# Side-chain replacements in a minibinder against a Medicago LisH-family protein

A methionine on one of the target's helices forms a focal point of this binding site, meeting side chains from two helices of the starting design. The target is a putative transcription factor interactor and regulator of the LisH family from Medicago truncatula, possibly a single domain of it. The binder has 64 residues and three helices. All structures and binding effects described here are computed, and none is measured.

Target sequence: MANNNSKEHVIFSVLQYLDDAGLKETVHTIERESGLYFDKEYFEDMILKGMWDEAEKYLSGFTKVEDNSHSTKIFFELRKQKYLEALVSNDRAKASNILMTDLIIFRSKSEALFKDLTHLLTIDNIRDHSLLSTYQDANSGRKNVMDEIKKVIKKNPKLDGKLNFPAIESQRLRRLLSERFHTYFLNLS

Starting binder: SEEEIRRELARIRRRIVRLASSGSDSNEEELRRAANEFINLLTGGSDSSSSFISISSWSDVFDD

Co-folded model of the target and the binder:
Amino acid sequence: MANNNSKEHVIFSVLQYLDDAGLKETVHTIERESGLYFDKEYFEDMILKGMWDEAEKYLSGFTKVEDNSHSTKIFFELRKQKYLEALVSNDRAKASNILMTDLIIFRSKSEALFKDLTHLLTIDNIRDHSLLSTYQDANSGRKNVMDEIKKVIKKNPKLDGKLNFPAIESQRLRRLLSERFHTYFLNLS
Amino acid sequence: SEEEIRRELARIRRRIVRLASSGSDSNEEELRRAANEFINLLTGGSDSSSSFISISSWSDVFDD
Repeated sequence: MANNNSKEHVIFSVLQYLDDAGLKETVHTIERESGLYFDKEYFEDMILKGMWDEAEKYLSGFTKVEDNSHSTKIFFELRKQKYLEALVSNDRAKASNILMTDLIIFRSKSEALFKDLTHLLTIDNIRDHSLLSTYQDANSGRKNVMDEIKKVIKKNPKLDGKLNFPAIESQRLRRLLSERFHTYFLNLS
Repeated sequence: SEEEIRRELARIRRRIVRLASSGSDSNEEELRRAANEFINLLTGGSDSSSSFISISSWSDVFDD
């Protein structure tokens, strides 16, 4: 039953109410914890701003890295860009940690890829290396990540069906609460 | 042996994480050496100049 959850309808009504009230951080937290609505524009904004940990935390409310090839690709793109930005800023300690804790999982899919990622740690002047010859700056790298992720979001079975907010009347939450209070009052008889 | 290589890769990985977590800038050369050691075990000691994947196609390895 596609609409068997009155709880889901209440959650969507709460999301709409809080968004109308301007409580954006709370809205996105409920989106992540409920897994009911993936705000694609919010996710893309975090990517463009380089908020890699926040973007990954949000995505993790909907899918895991091993769920399917599309999810694997999205997690890789986030972690790869975080790694490249650490390398370009000469923070080799941060880059090494990202590689060996976050990117290591991708080695089983391609040892050649992981070898190339690891090789970047061994280079003194990272900007001159051929692997990065097409890398211009963080902003262009982030745009490329967003473009790659856009190709797979709608195809992802863990995200498909969660990209559209259902049509909900204005003030639905207020109306539903009124109805429950009226019902409660009648039952006190 | 394959099992010995896996154990050694795990040892080097743990060492890299430990060095990265210490926050000392003096660890830069040690991190570079550990990364080289890790690569050498992955490739069996051979240079792999022909296997570089461009950044624009990295995530294509996960395509179905």

Replacements always refer to the binder. Each candidate is built on, and compared with, the baseline, meaning the best design so far.

## 1. R13A

R13A: a far worse binder by prediction. In the baseline, Arg13 of helix 1 lies against target Met100 and hydrogen-bonds to its backbone. Alanine has neither the reach nor the donor groups to do this, which may explain why no reliable complex emerges.

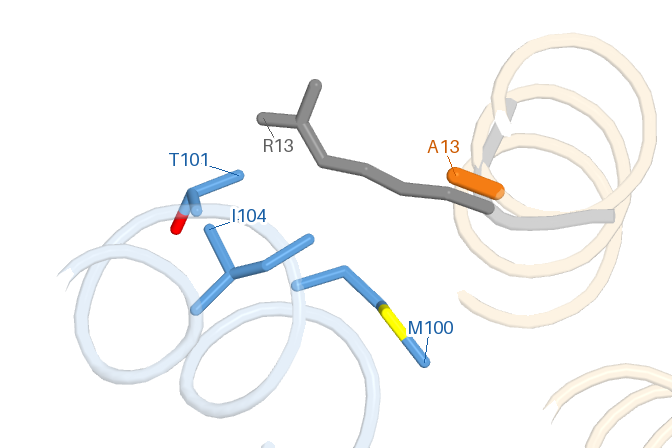
R13A near target Met100, Thr101 and Ile104, with the old side chain gray, the new one orange and target residues blue. These views use one predicted model apiece and draw its polar contacts as dashes; a bond that most other predictions lack is treated as absent in the text.

## 2. R13D

Variant R13D, assessed against the target, shows a large loss in predicted affinity. Its placement is again unresolved. Aspartate is polar, but it is short and normally accepts hydrogen bonds, so it probably cannot replace arginine at the backbone of target Met100.

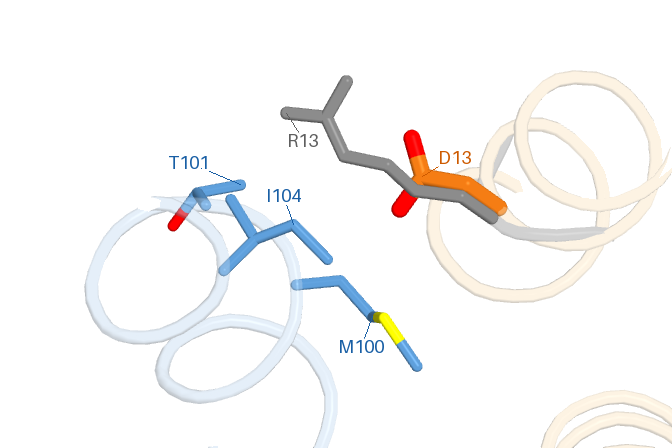
R13D overlaid on the baseline pose, beside target Met100, Thr101 and Ile104.

## 3. I53M

The binder is changed by I53M, and what follows is an enhancement of modelled binding. Like isoleucine, methionine at this loop position rests on target Ala112 and Leu113, with a backbone hydrogen bond to Asp116. Elsewhere, binder Ile55 gains target Tyr135, while binder Ser59 loses its packing against Lys73, Phe76 and Glu77. These shifts do not clearly explain the gain. I53M enters the baseline.

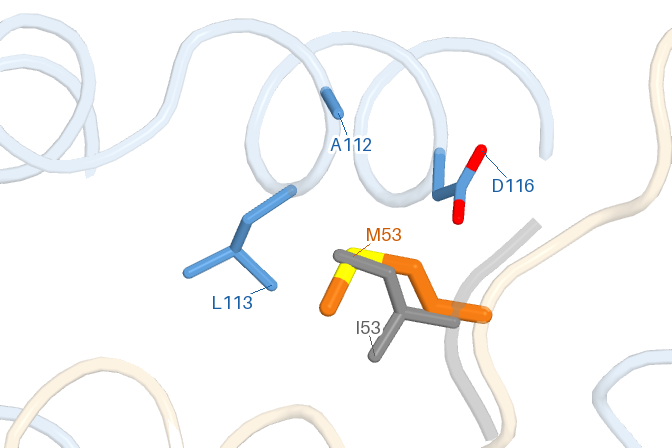
I53M with target Ala112, Leu113 and Asp116.

## 4. V17A

Incorporating V17A is expected to reduce affinity sharply, and no dependable pose is found. Val17 of helix 1 only grazes target Asn97, Met100 and Thr101, so its contacts hardly account for so large an effect. Its bulk may help seat the helix.

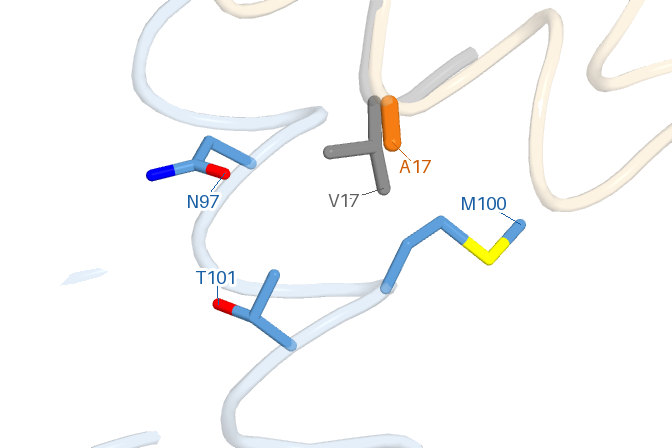
V17A overlaid on the baseline pose, beside target Asn97, Met100 and Thr101.

## 5. E28W, A35V, I39Q and M53F

Predicted affinity after E28W, A35V, I39Q and M53F is greatly reduced, with no trustworthy pose. In the baseline's helix 2, Glu28 forms a salt bridge with target Arg92, Ala35 sits against Leu121, and Ile39 covers Thr118 and His119. Loop residue Met53 meets target Ala112 and Leu113. Loss of the charge pair, crowding at positions 35 or 53 and added polarity at 39 are all plausible causes that cannot be separated.

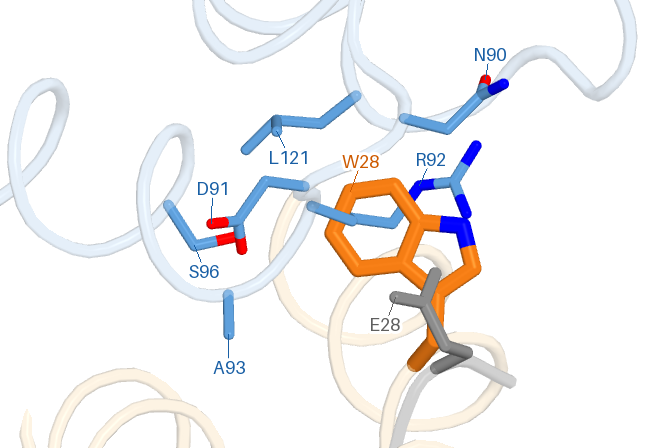
E28W overlaid on the baseline pose, near target Arg92, Ala93, Ser96 and Leu121.

## 6. I16Y, E28R, L31Y and V61I

In the variant with I16Y, E28R, L31Y and V61I, modelled recognition of the target is poorer. Tyr16 in helix 1 leaves target Met100 for Arg92, Ser96 and Leu121. Both new tyrosines hydrogen-bond to target Arg92 and the Leu121 backbone, and Arg28 switches the salt bridge from Arg92 to Asp124. In helix 3, Ile61 adds target Leu113 to its Ser110 contact.

Meanwhile, binder Arg13 trades its Met100 hydrogen bond for bonds to Ala93 and Ser96, and binder Ala20 loses Ala93 and Asn97. Helix 1 appears displaced, which may outweigh the new bonds, but no single replacement can be blamed.

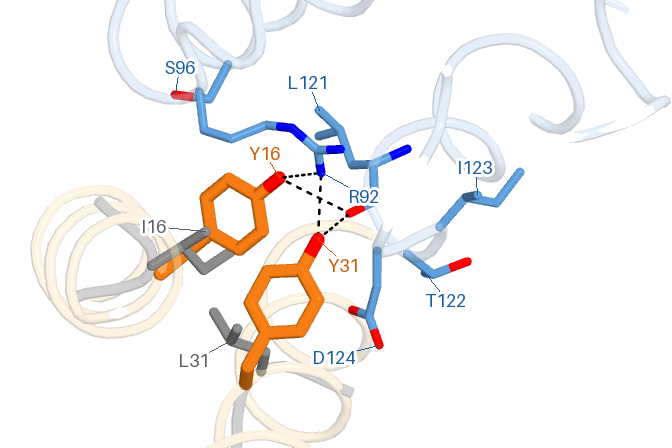
L31Y and I16Y near target Arg92, Ser96, Leu121 and Asp124, with the old binder overlaid on the new pose.

## 7. S50P

S50P: essentially no change in predicted binding. Ser50 in the loop has no stable partner, whereas proline rests on target His119. Binder Ile39, Ser48 and Ser49 gain contacts with target Lys115, but binder Met53 releases Ala112, Leu113 and Asp116. Gains and losses seem to cancel, and the baseline stands.

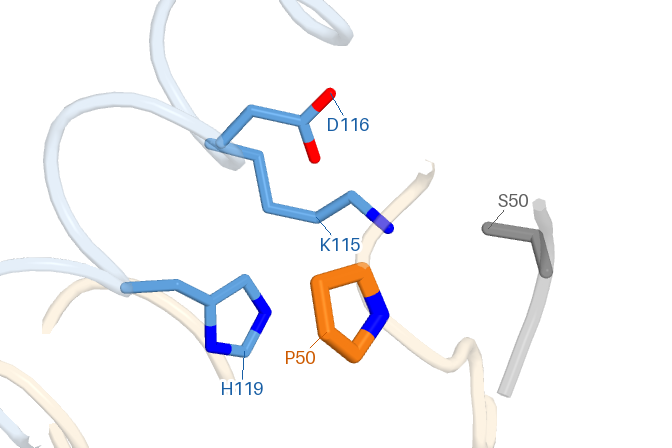
S50P near target Lys115, Asp116 and His119, with the old binder overlaid on the new pose.

## 8. L42A

Variant L42A, modelled against the target, shows a large loss in affinity and no credible docking. Leu42 of helix 2 packs against target Lys115, whose long hydrocarbon stem can serve as a nonpolar surface. Alanine probably leaves a gap there.

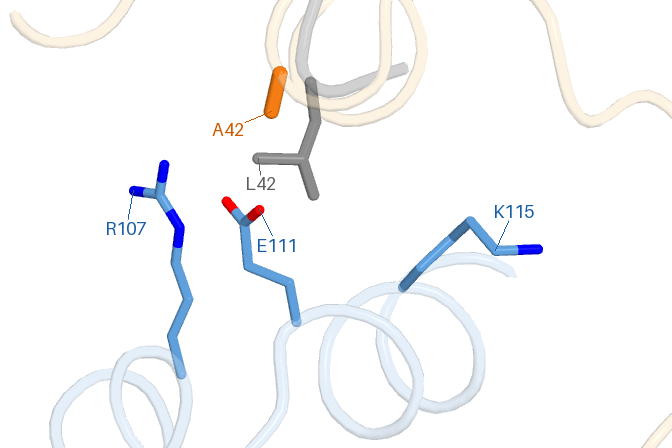
L42A overlaid on the baseline pose, beside target Arg107, Glu111 and Lys115.

## 9. F38Y

With F38Y, what follows for predicted binding is a large enhancement. The ring on helix 2 stays against target Met100 and Phe114, and the added hydroxyl allows a hydrogen bond to Arg107. Tyrosine thus appears to suit a nonpolar patch with a polar rim. Nearby, binder Ile39 gains target Lys115 and binder Leu42 gains Glu111, although the contacts of Met53 with Ala112 and Ile55 with Tyr135 lapse. F38Y joins the baseline.

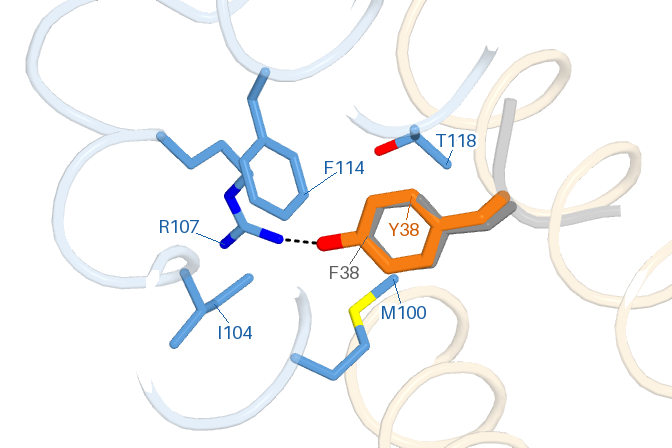
F38Y with target Met100, Ile104, Arg107, Phe114 and Thr118.

## 10. V17L, R32K, M53E and D64Q

Incorporating V17L, R32K, M53E and D64Q is predicted to boost affinity. Where valine touched target Thr101, Leu17 spans Asn97, Met100 and Thr101. Lys32 in helix 2 keeps the salt bridge to target Asp124 and packing on Thr122, and now also packs on Arg92 despite their like charges. Glu53 gives up target Leu113 and Asp116, and terminal Gln64 loses the hydrogen bond to Ser69.

The loop rearranges, with binder Ser49 and Ser50 bonding to target Lys115 and Asp116, respectively. Fuller packing at position 17 could contribute, but no replacement is isolated. All four are carried forward.

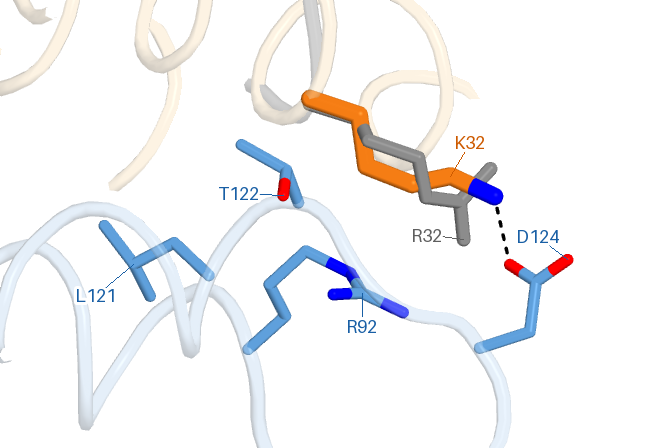
R32K with target Arg92, Leu121, Thr122 and Asp124.

## 11. S21Q

Computed affinity after S21Q is about the same. Ser21 of helix 1 makes no lasting contact, and the longer glutamine merely brushes target Asn97. The position seems peripheral, and serine stays.

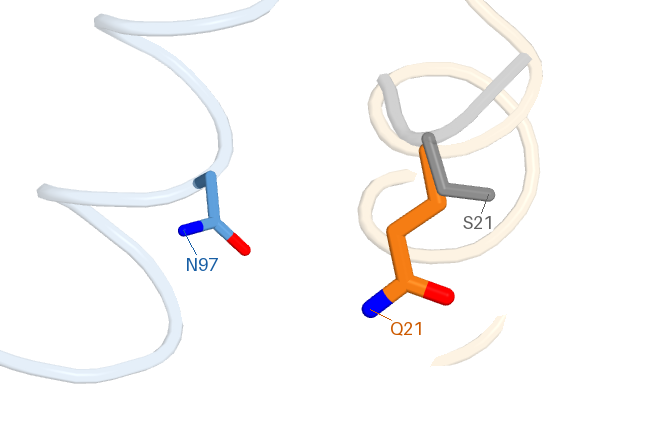
S21Q beside target Asn97.

## 12. R13L

In the R13L variant, predicted recognition of the target is poorer. Leucine still packs on target Met100 and exchanges Ile104 for Arg107, but cannot make the backbone hydrogen bond. Binder Leu17 also loses Asn97 and Thr101, and Ala20 moves from Ala93 to Ser96. Unlike alanine and aspartate in an earlier baseline, leucine retains a defined pose, suggesting that nonpolar bulk supplies part of arginine's contribution.

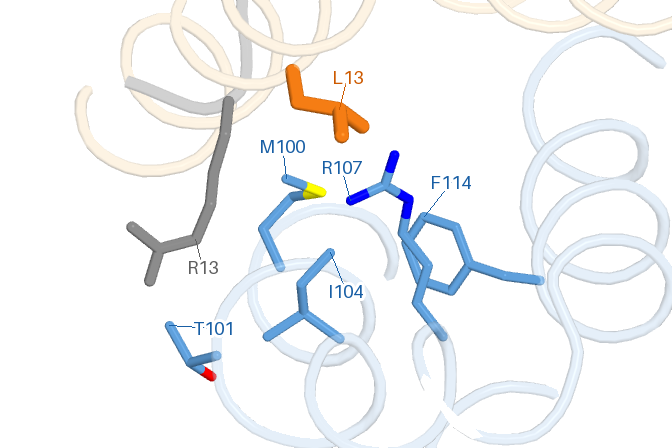
R13L with target Met100, Thr101, Ile104, Arg107 and Phe114.

## 13. L17I

L17I: little or no change in modelled binding. Isoleucine keeps target Met100 and Thr101 but lets go of Asn97, which binder Ala20 picks up. Either branched shape apparently fills the space, and leucine is retained.

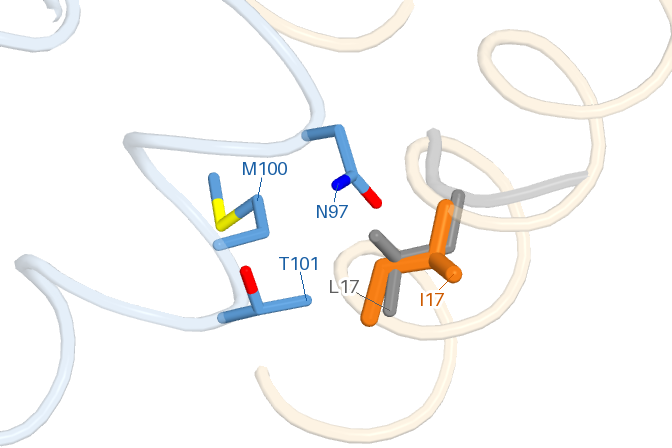
L17I with target Asn97, Met100 and Thr101.

## 14. R13M, L17Y, K32D and F62E

The variant with R13M, L17Y, K32D and F62E shows a large loss in computed affinity, and its pose is uncertain. Met13 cannot donate arginine's hydrogen bond, Tyr17 adds bulk, and Asp32 would repel its former partner, target Asp124. Glu62 puts a charge in helix 3 where phenylalanine nestled among target Thr72, Lys73, Phe76, Phe106, Lys109 and Leu113. Any of these could contribute.

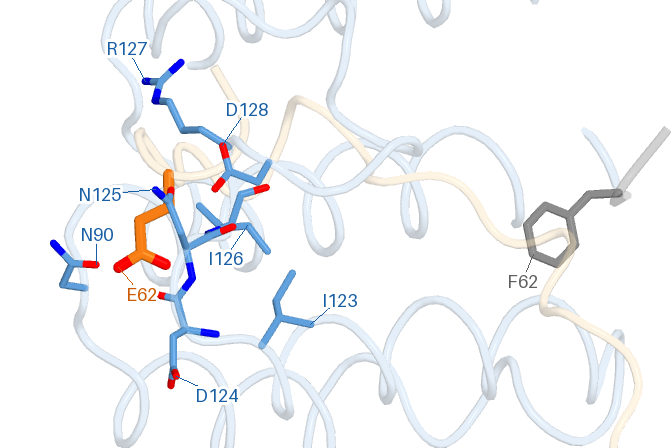
F62E overlaid on the baseline pose, with target Asn90 and Ile123 to Asp128 drawn.

## 15. S50V

The binder is changed by S50V, with no appreciable net effect on predicted binding. Valine trades serine's hydrogen bond to target Asp116 for packing on Asp116 and His119. Binder Phe52 shifts from target Ala112 and Leu113 to Leu120 and Leu131. As with proline, the loop seems to find an equally good arrangement, and serine is kept.

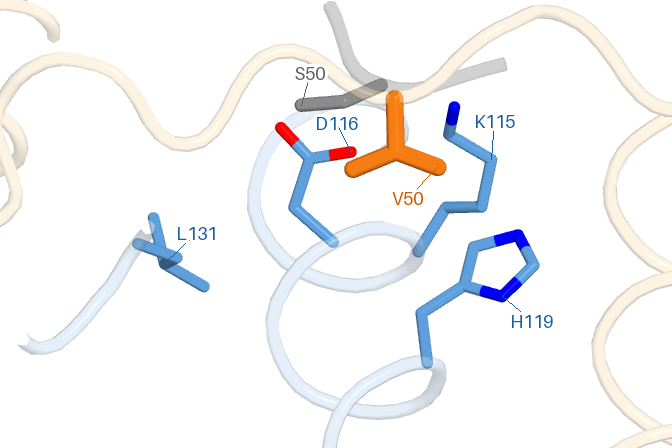
S50V with target Lys115, Asp116, His119 and Leu131.

## The best design and what the target favors

Candidate 10 is the best design overall, carrying V17L, R32K, F38Y, I53E and D64Q relative to the start. It is predicted to bind far better than the starting design, and its interface is modelled with confidence.

Final binder: SEEEIRRELARIRRRILRLASSGSDSNEEELKRAANEYINLLTGGSDSSSSFESISSWSDVFDQ

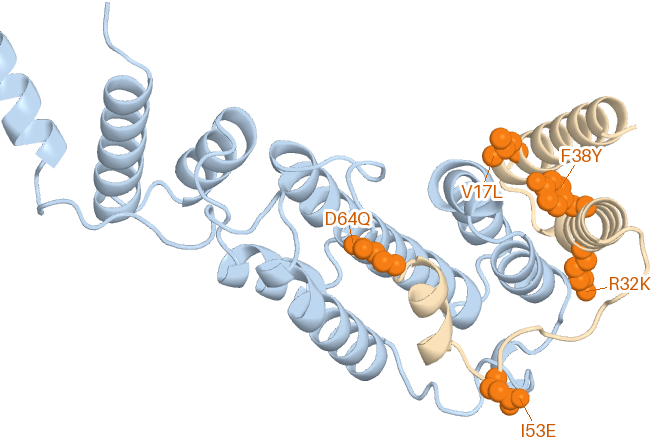
The final complex, with the target pale blue, the binder pale orange and side chains that differ from the start as orange spheres.

The predictions favor close packing around target Met100, supported by well-placed hydrogen bonds. Binder position 13 does best with arginine, which both packs and bonds to the target backbone. Position 17 suits leucine or isoleucine, and position 38 prefers tyrosine, which covers target Met100 and Phe114 while reaching Arg107. Position 42 favors leucine's nonpolar bulk against target Lys115.

Other features persist in the best models but are not tested individually. Binder Glu28 and Lys32 pair with target Arg92 and Asp124, and Ile39 covers Thr118 and His119. On helix 3, Trp58 and Phe62 fill the surface around target Phe76 and Leu113, while Asp63 pairs with Lys73. Positions 21 and 50 tolerate the replacements tried, and loop position 53 need not stay nonpolar.

The predictions argue against shrinking positions 13, 17 or 42 to alanine, and against aspartate or leucine at 13. More tentatively, they disfavor combinations that disrupt the salt bridges, put charge at 62 or draw helix 1 away from target Met100, even when new hydrogen bonds form.